# Reading a nanobody interface, side chain by side chain

An aspartate juts from a helix on the target, its negative charge set among alanines, a histidine and a leucine. The target is a pyridoxamine 5'-phosphate oxidase N-terminal domain-containing protein from Microbacteriaceae, and the binder is a nanobody (VHH). None of these binders has been made or tested, so every structure and binding effect is a prediction.

Target sequence: MLTDDARSFLSEYHLATLSTVGRSGRVHAVPVGFTYEDGVVRVIGSRGTQKFVNAARSGRASICSVDGGRWISFEGTARVSDDADAVAHAVDLYAARYRQPRVNPDRVVLEIAVERTLGSAALRA

Starting nanobody: QWQLVESGGGLVQAGGSLRLSCTASGFTISTFIMGWYRQTAGNEREWVAFISKWGRTNYADSVKGRFTISRDNAKNTVYLQMNSLKPEDTAVYYCAAMAYLGGKHLRYWGQGTPVTVSS

Modelled complex:
């Protein structure tokens, strides 16, 4: 249920903070690129980094993207996949939004099935 | 059978323009990310431009501001308008269509159309 303004924001070049929870309950927050398609947020990166370890264990993740007074936040159920088809698709989406990423044989994709959307007034329906 | 066919390549002087076309048959491009790549002899294919199924475009730094990708879903065709061409743009240009369907990443390539930019 995205507004036209939210769709525009998600097509523009905006990074986000990805928040995940470590085993002790500590919050881990790092900048990432991300894409949104049909209720799924995707983040690509190298297997074994803390954000992916956290998300795979907890099954939860939140992402927040901010540009001045415009912002959108997605939260939901997370999984990390090394499936070649899922990774290839995520790379295509990333390249369509940002740039062609370098070849990375360790690449995985974090997929967040969005359950809750927050945002500044213009980006919320 | 699924097919992508490029056209519009050729020889052009530096500073000139060309418009490449890529028409799909056997499938409808409306749900695909469409793109252009290029390849020089002895090198890997280089990404040039993508256009999402919703029309968002993105370009390699080397062509940004000079090349424009567009799509016409009704004609099942994607275009690459290439302006201010330079000799380093010389390559075989390939159209690509990408989708993720039924858990599978699909990627279809055209046969390529050669572009030569002379000084």
């Amino acid at each position: 249920m995205l507004t036209d303004d939210a769709r525009s924001f998600l097509s523009e070049y905006h990074l986000a903070t990805l928040s995940t929870v470590g085993r002790s309950g500590r919050v881990h927050a790092v900048p990432v690129g991300f894409t949104y398609e049909d209720g799924v947020v995707r983040v690509i990166g190298s297997r074994g980094t803390q954000k992916f370890v956290n998300a795979a264990r907890s099954g939860r993740a939140s992402i927040c993207s901010v540009d001045g007074g415009r912002w959108i936040s997605f939260e939901g159920t997370a999984r990390v996949s090394d499936d070649a088809d899922a990774v290839a698709h995520a790379v295509d989406l990333y390249a369509a939004r940002y740039r062609q990423p370098r070849v990375n044989p360790d690449r995985v994709v974090l997929e967040i099935a969005v359950e809750r959307t927050l945002g500044s007034a213009a980006l919320r329906a | 059978q699924w097919q992508l066919v490029e056209s519009g390549g050729g020889l052009v002087q530096a500073g000139g323009s060309l418009r490449l076309s890529c028409t799909a048959s056997g499938f409808t491009i409306s749900t695909f990310i469409m793109g252009w790549y290029r390849q020089t002899a002895g090198n890997e294919r280089e990404w040039v431009a993508f256009i999402s199924k919703w029309g968002r475009t993105n370009y390699a730094d080397s062509v940004k501001g000079r090349f424009t990708i567009s799509r016409d879903n009704a004609k099942n065709t994607v275009y690459l308008q290439m302006n201010s061409l330079k000799p380093e743009d010389t390559a075989v240009y390939y159209c690509a269509a990408m989708a993720y369907l039924g858990g599978k990443h699909l990627r279809y390539w055209g046969q390529g159309t050669p572009v030569t930019v002379s000084s």

Residues are numbered sequentially along each chain, without an antibody numbering scheme. The aspartate is target Asp92, in a helical stretch running from Asp85 to Tyr98. The site also includes target Ser11 and an acidic pair, Glu37 and Asp38. All three of the nanobody's binding loops, CDR1, CDR2 and CDR3, touch the target.

Each variant is built from the reference, meaning the best design so far, and is compared with it. Replacements carry forward only when the variant becomes the new reference.

## CDR2 and the acidic pair

Is the nanobody a worse binder after K53F than the starting design is?

Prediction: Yes, it binds worse. Binder Lys53 forms salt bridges with target Glu37 and Asp38, whereas phenylalanine can only lie against Glu37. Binder Ile33 gains contact with target Ala96, and binder Trp54 with target Leu10, but this extra packing apparently cannot make up for the lost charge pairing.

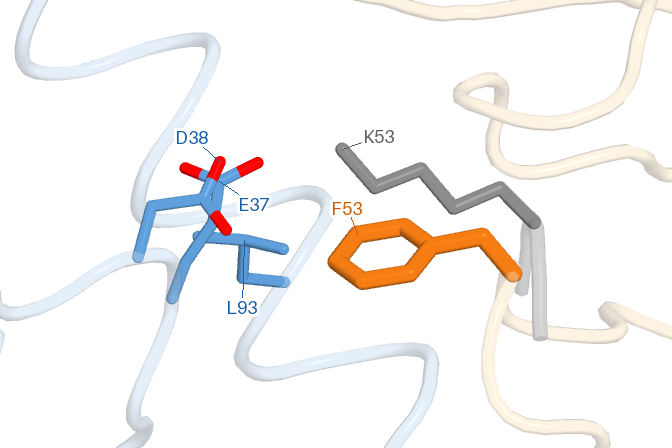
K53F beside target Glu37, Asp38 and Leu93, with the old side chain in gray, the new one in orange and target residues in blue. Throughout, dashed lines are the polar contacts of just the one model drawn; the text counts only contacts that most of the models share.

## Along the helical stretch

Does R107G undermine what the reference already does well against the target?

Prediction: Yes, it undermines binding severely. Arg107, in the binder's CDR3, makes a salt bridge with target Asp92. Glycine has no side chain to offer the acid and also loosens the backbone. The variant cannot be placed reliably on the target, so the missing bridge is only a likely explanation.

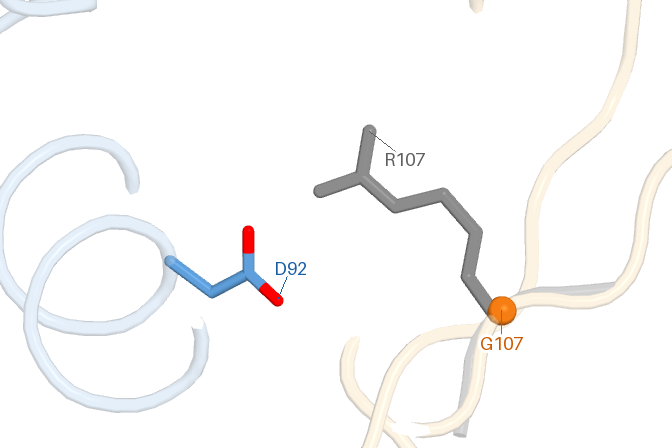
R107G laid onto the reference pose, with target Asp92.

Would you expect F50V to destabilise the complex?

Prediction: No, the complex is likely stabilised. Binder Phe50, in CDR2, rests on target Ala95 and Ala96, while valine keeps only Ala96. The contacts alone do not explain the gain, though a compact hydrophobic group may sit more comfortably against the helix. This variant becomes the reference.

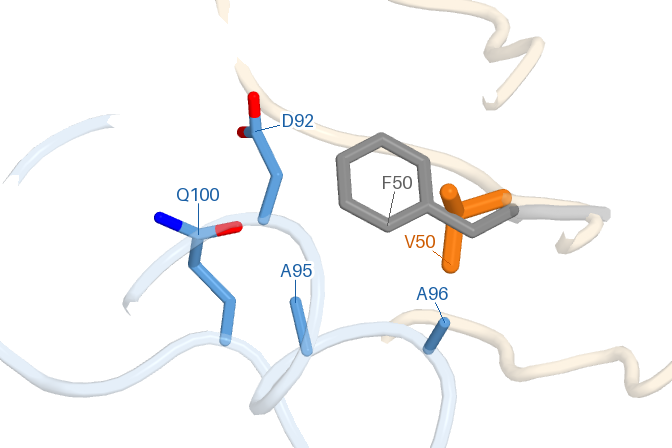
F50V with target Asp92, Ala95, Ala96 and Gln100.

Does N58V+A99N leave the nanobody a worse binder than the reference?

Prediction: No, it binds better. Binder Asn58 hydrogen-bonds to the backbone of target Ala95 and Tyr98 and touches Ala96. Valine gives up those bonds and settles against Ala96 and Arg97, perhaps being cheaper to bury than an amide. In CDR3, binder Ala99 has no lasting contact, and Asn99 only grazes target His89. Binder Ile33 also gains target Ala96, and binder Arg56 gains target Glu12. Neither replacement can be credited alone, and both join the reference.

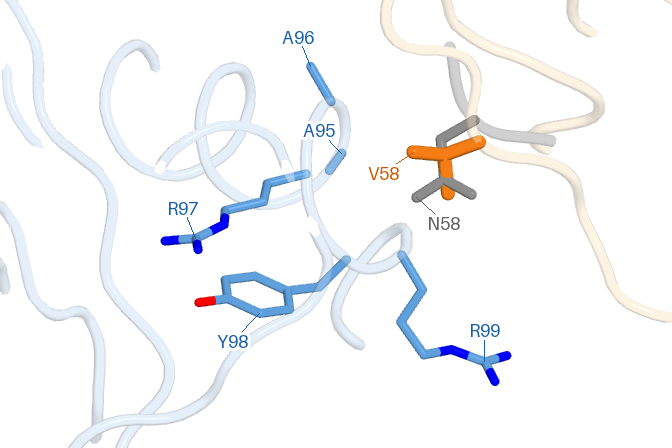
N58V with target Ala95, Ala96, Arg97, Tyr98 and Arg99.

## CDR1 and CDR2 around target Ser11 and Ala96

Does I33N+R56Q undermine the reference's hold on the target?

Prediction: Yes, and by a wide margin. Binder Ile33, in CDR1, lies across target Asp92, Leu93 and Ala96, but asparagine merely brushes Ser11. Binder Arg56 hydrogen-bonds to the backbone of target Ser11 and Arg97 and leans on Ser11 and Glu12. Glutamine bonds to the Ala96 backbone instead, and the nanobody shifts. Losing the isoleucine's hydrophobic packing is a plausible cause, although the two effects cannot be separated.

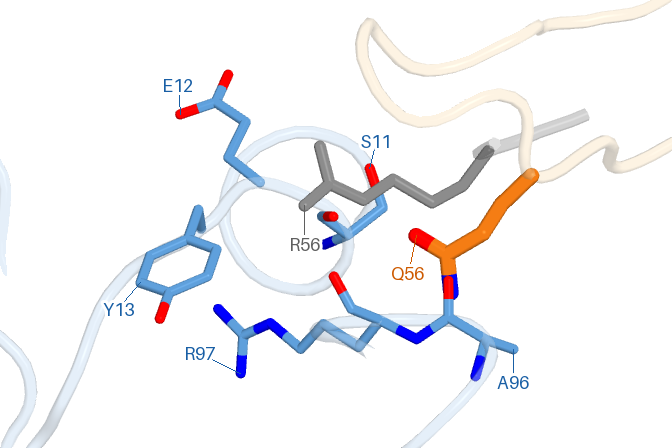
R56Q with target Ser11, Glu12, Tyr13, Ala96 and Arg97.

Would you expect R56S+V58L to make the complex less stable?

Prediction: Yes, it is likely much less stable. Binder Arg56 reaches target Ser11, Glu12 and Arg97, and binder Val58 sits on target Ala96 and Arg97. Neither new side chain keeps a steady contact. The nanobody moves, and its Ile33 leaves target Ala96. The longer leucine may fit poorly where valine sits, but the serine could share the blame.

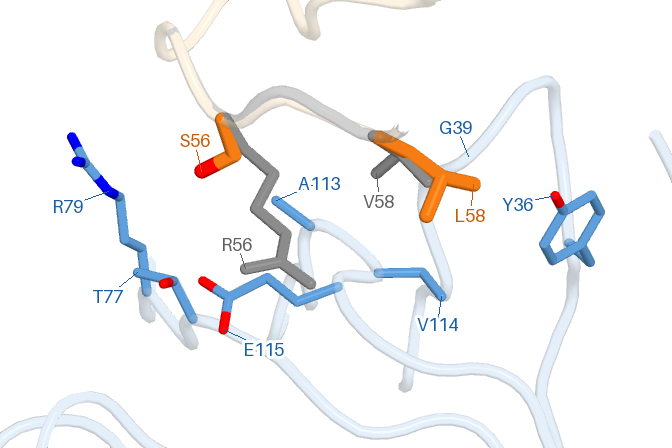
R56S+V58L with the old binder laid onto the new pose, near target residues including Tyr36, Arg79 and Glu115.

Is the nanobody a worse binder after S52V?

Prediction: Yes, it binds far worse. Binder Ser52 only skims target Ala96, and with valine no dependable pose emerges. So light a contact does not explain the loss. A branched side chain might crowd CDR2, or the serine hydroxyl might help shape the loop.

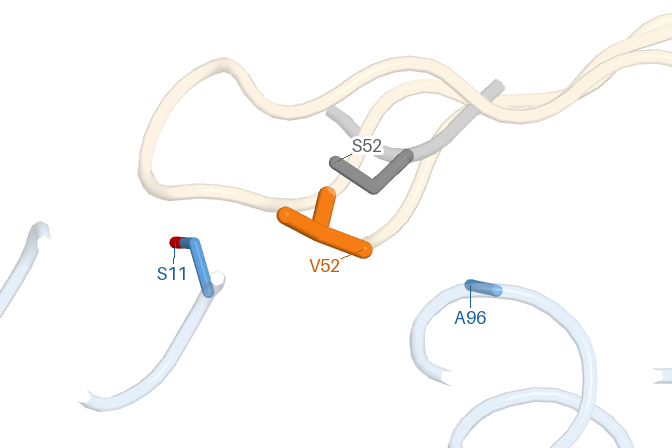
S52V with target Ser11 and Ala96.

## CDR3 and target Asp85

Does H105S undermine what the reference does well?

Prediction: Yes, it undermines binding badly. Binder His105 nestles against target Asp85, Ala88 and His89, hydrogen-bonds to Asp92 and makes a backbone hydrogen bond with Asp85. The serine variant has no trustworthy placement. Serine can form hydrogen bonds too, but it is probably too short to span this surface as the ring does.

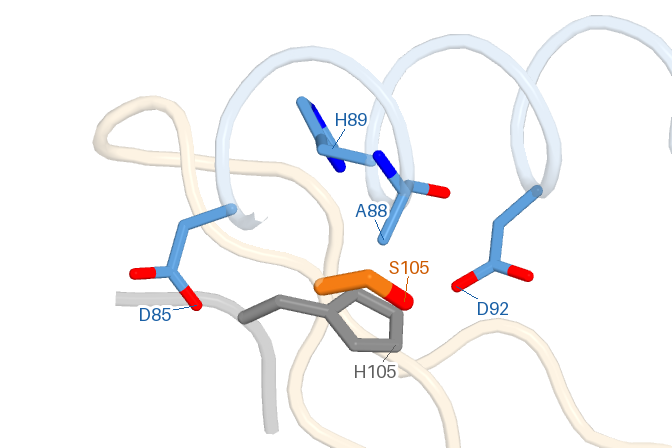
H105S laid onto the reference pose, with target Asp85, Ala88, His89 and Asp92.

Would you expect V50N+H105I to destabilise the complex?

Prediction: Yes, the complex is likely greatly destabilised. Asparagine puts a polar amide where binder Val50 meets the methyl group of target Ala96. Isoleucine keeps some bulk at binder position 105, but its side chain cannot hydrogen-bond to target Asp92. The resulting pose is uncertain, and either replacement could be responsible.

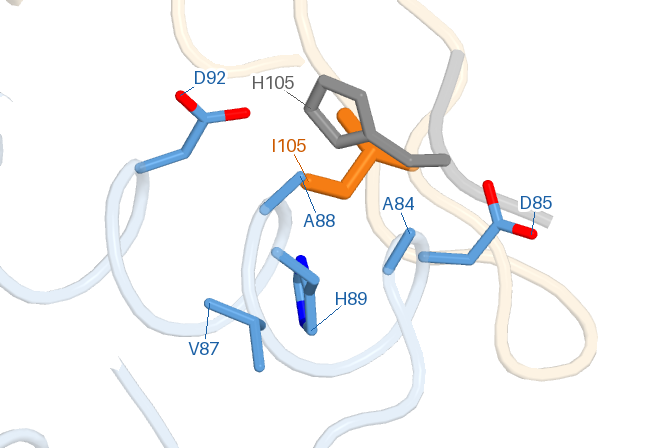
H105I laid onto the reference pose, with target residues including Asp85, Ala88, His89 and Asp92.

Does G103K make a worse binder than the reference?

Prediction: Yes, it binds much worse. Binder Gly103 just reaches target Asp85, so lysine might seem a natural partner for that acid. Yet the variant finds no convincing position. The loop may need a backbone shape that glycine adopts easily, or may lack room for a side chain.

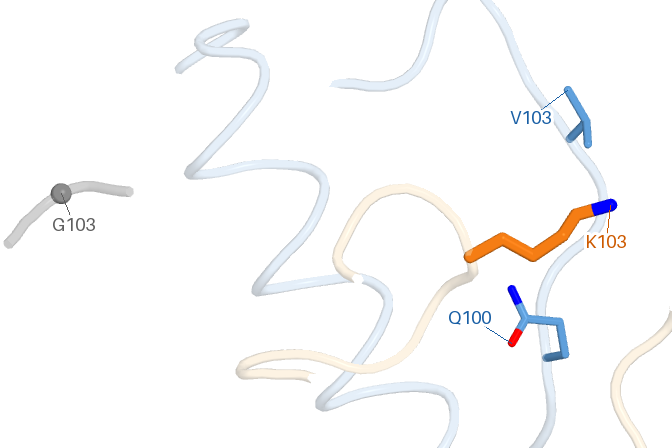
G103K laid onto the reference pose, with target Gln100 and Val103.

## The middle of CDR2

Does R56A undermine the reference's interface?

Prediction: No, it builds on it. Binder Arg56 gives up its hydrogen bonds to the backbone of target Ser11 and Arg97, along with its packing, and alanine only brushes Ser11 and Ala96. In exchange, binder Lys53 presses against target Glu37 and recovers its salt bridge with Asp38, while binder Trp54 meets target Arg7. Removing a long side chain may let its neighbours settle. R56A joins the reference.

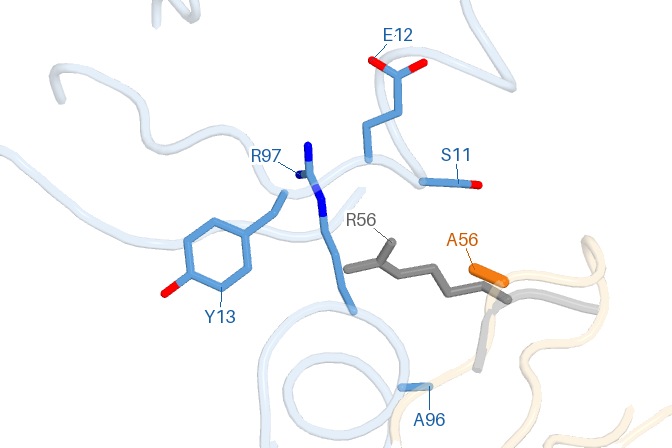
R56A with target Ser11, Glu12, Tyr13, Ala96 and Arg97.

Would you expect S52M to destabilise this complex?

Prediction: Yes, it is likely far less stable. Binder Ser52 still makes only glancing contact with target Ala96, and the methionine variant cannot be positioned with confidence. Methionine is flexible and unbranched, so branching alone is unlikely to be the trouble here. Extra bulk and the missing hydroxyl both remain candidates.

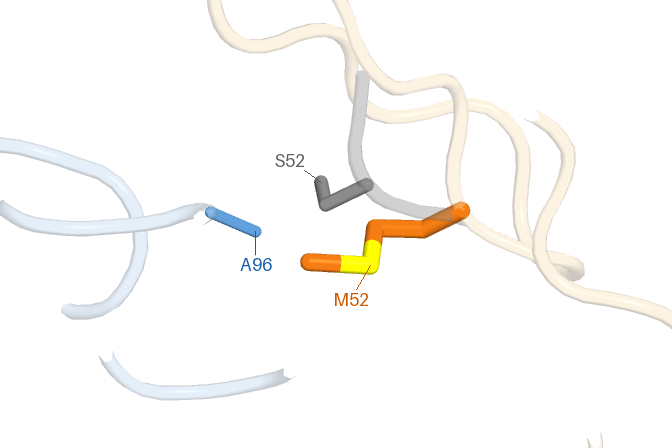
S52M with target Ala96.

## CDR3 and target Asp92

Is the nanobody a worse binder after R107Y?

Prediction: Yes, it binds far worse. Tyrosine offers size and a hydroxyl, but cannot reproduce the salt bridge from binder Arg107 to target Asp92, and no reliable pose results. Since glycine and tyrosine both fare poorly, positive charge at the end of a long side chain is probably what counts.

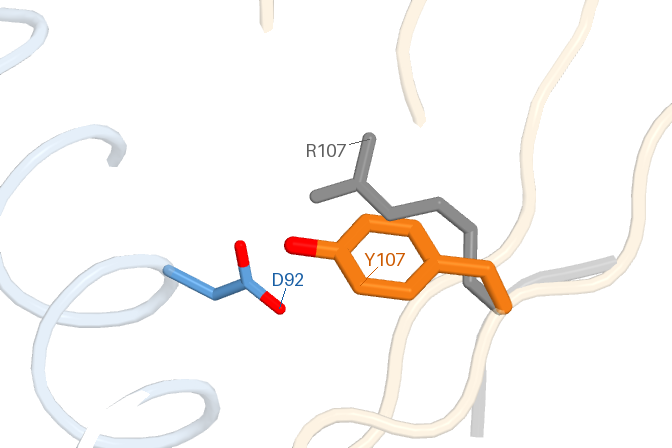
R107Y laid onto the reference pose, with target Asp92.

Does H105A undermine the reference's grip?

Prediction: Yes, it weakens it greatly. Alanine's methyl group can neither cover target Asp85, Ala88 and His89 as binder His105 does nor hydrogen-bond to target Asp92. The variant's placement is unresolved. Together with the serine result, this suggests that the position needs a ring's reach and polarity.

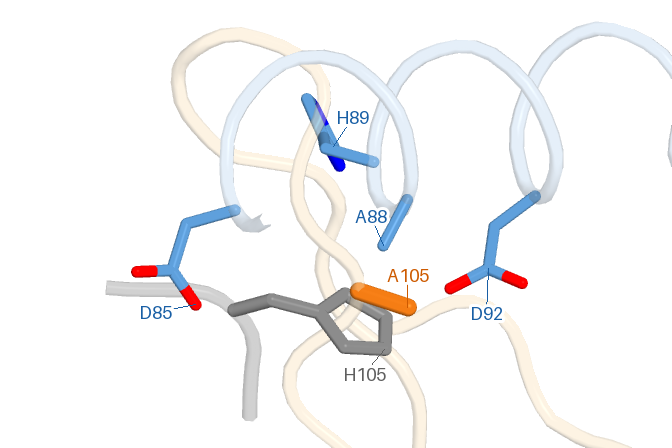
H105A laid onto the reference pose, with target Asp85, Ala88, His89 and Asp92.

Would you expect G103Y to loosen the complex?

Prediction: Yes, it is likely strongly destabilised. A large aromatic ring replaces binder Gly103, which scarcely meets target Asp85, and the pose becomes uncertain. Lysine and tyrosine differ in chemistry yet fare alike, which points towards a limit on space or backbone shape.

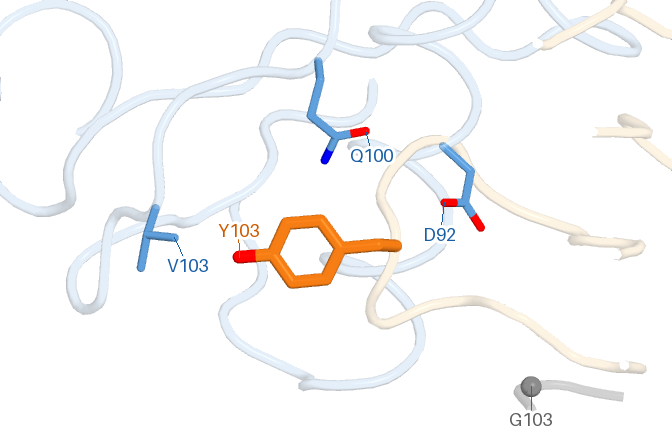
G103Y laid onto the reference pose, with target Asp92, Gln100 and Val103.

## CDR2 opposite target Ala96

Does S52Y leave the nanobody a worse binder than the reference?

Prediction: Yes, it binds much worse. Where binder Ser52 grazes target Ala96, tyrosine adds only faint contact with Ser11 and Leu93. Binder Trp47 moves from target Gln100 to Ala96, and binder Val58 and Arg107 gain packing on target Ser11 and Asp92, respectively. However, binder Ile33 loses target Asp92 and Leu93. The ring seems to displace useful contacts while offering little of its own.

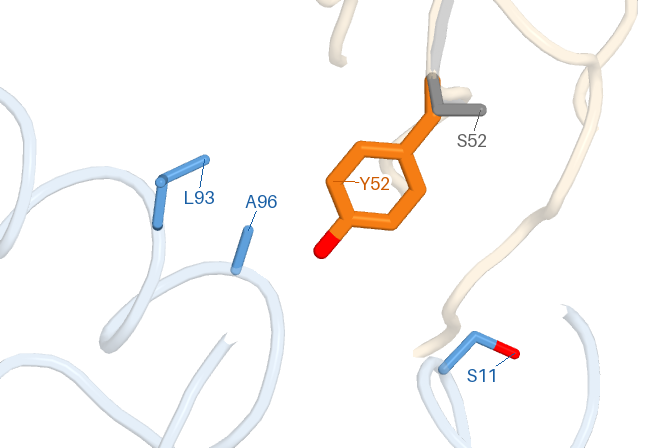
S52Y with the old binder laid onto the new pose, near target Ser11, Leu93 and Ala96.

Does S52V undermine the reference now that it carries R56A?

Prediction: Yes, it again undermines binding severely. This time a pose is available, in which valine skims target Ala96 just as serine does, while binder Trp54 loses target Arg7. That hints at a disturbed CDR2 loop, though it hardly explains so large a loss.

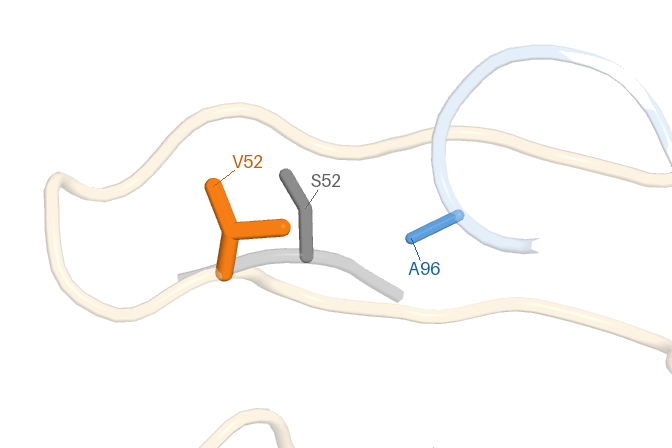
S52V with target Ala96.

## The whole interface

The best design overall carries F50V+R56A+N58V+A99N. It is predicted to bind far better than the starting nanobody, and its interface is modelled with confidence.

Final nanobody: QWQLVESGGGLVQAGGSLRLSCTASGFTISTFIMGWYRQTAGNEREWVAVISKWGATVYADSVKGRFTISRDNAKNTVYLQMNSLKPEDTAVYYCAAMNYLGGKHLRYWGQGTPVTVSS

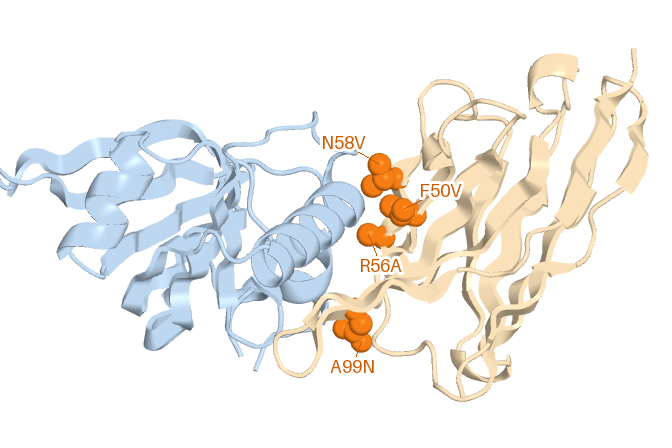
The whole final complex, with the target in pale blue, the binder in pale orange and side chains that differ from the start as orange spheres.

What does this target want from a binder? The predictions favor matching its acids with charged or hydrogen-bonding partners. Binder Arg107 and His105 serve target Asp92, with the histidine also covering Asp85, Ala88 and His89, while binder Lys53 pairs with target Glu37 and Asp38.

Around target Ala96, they favor compact hydrophobic side chains: binder Ile33, Val50 and Val58, although only position 50 is varied alone. Alanine is preferred to arginine at binder position 56, apparently helping Trp54 reach target Arg7. Binder Trp47, Met98 and Tyr100 add packing, but no variant tests them.

The predictions argue against removing the charges at binder positions 53 and 107, shrinking His105, or enlarging Ser52 and Gly103. Those two small residues hardly touch the target, yet every larger side chain tried in their place is expected to weaken binding sharply.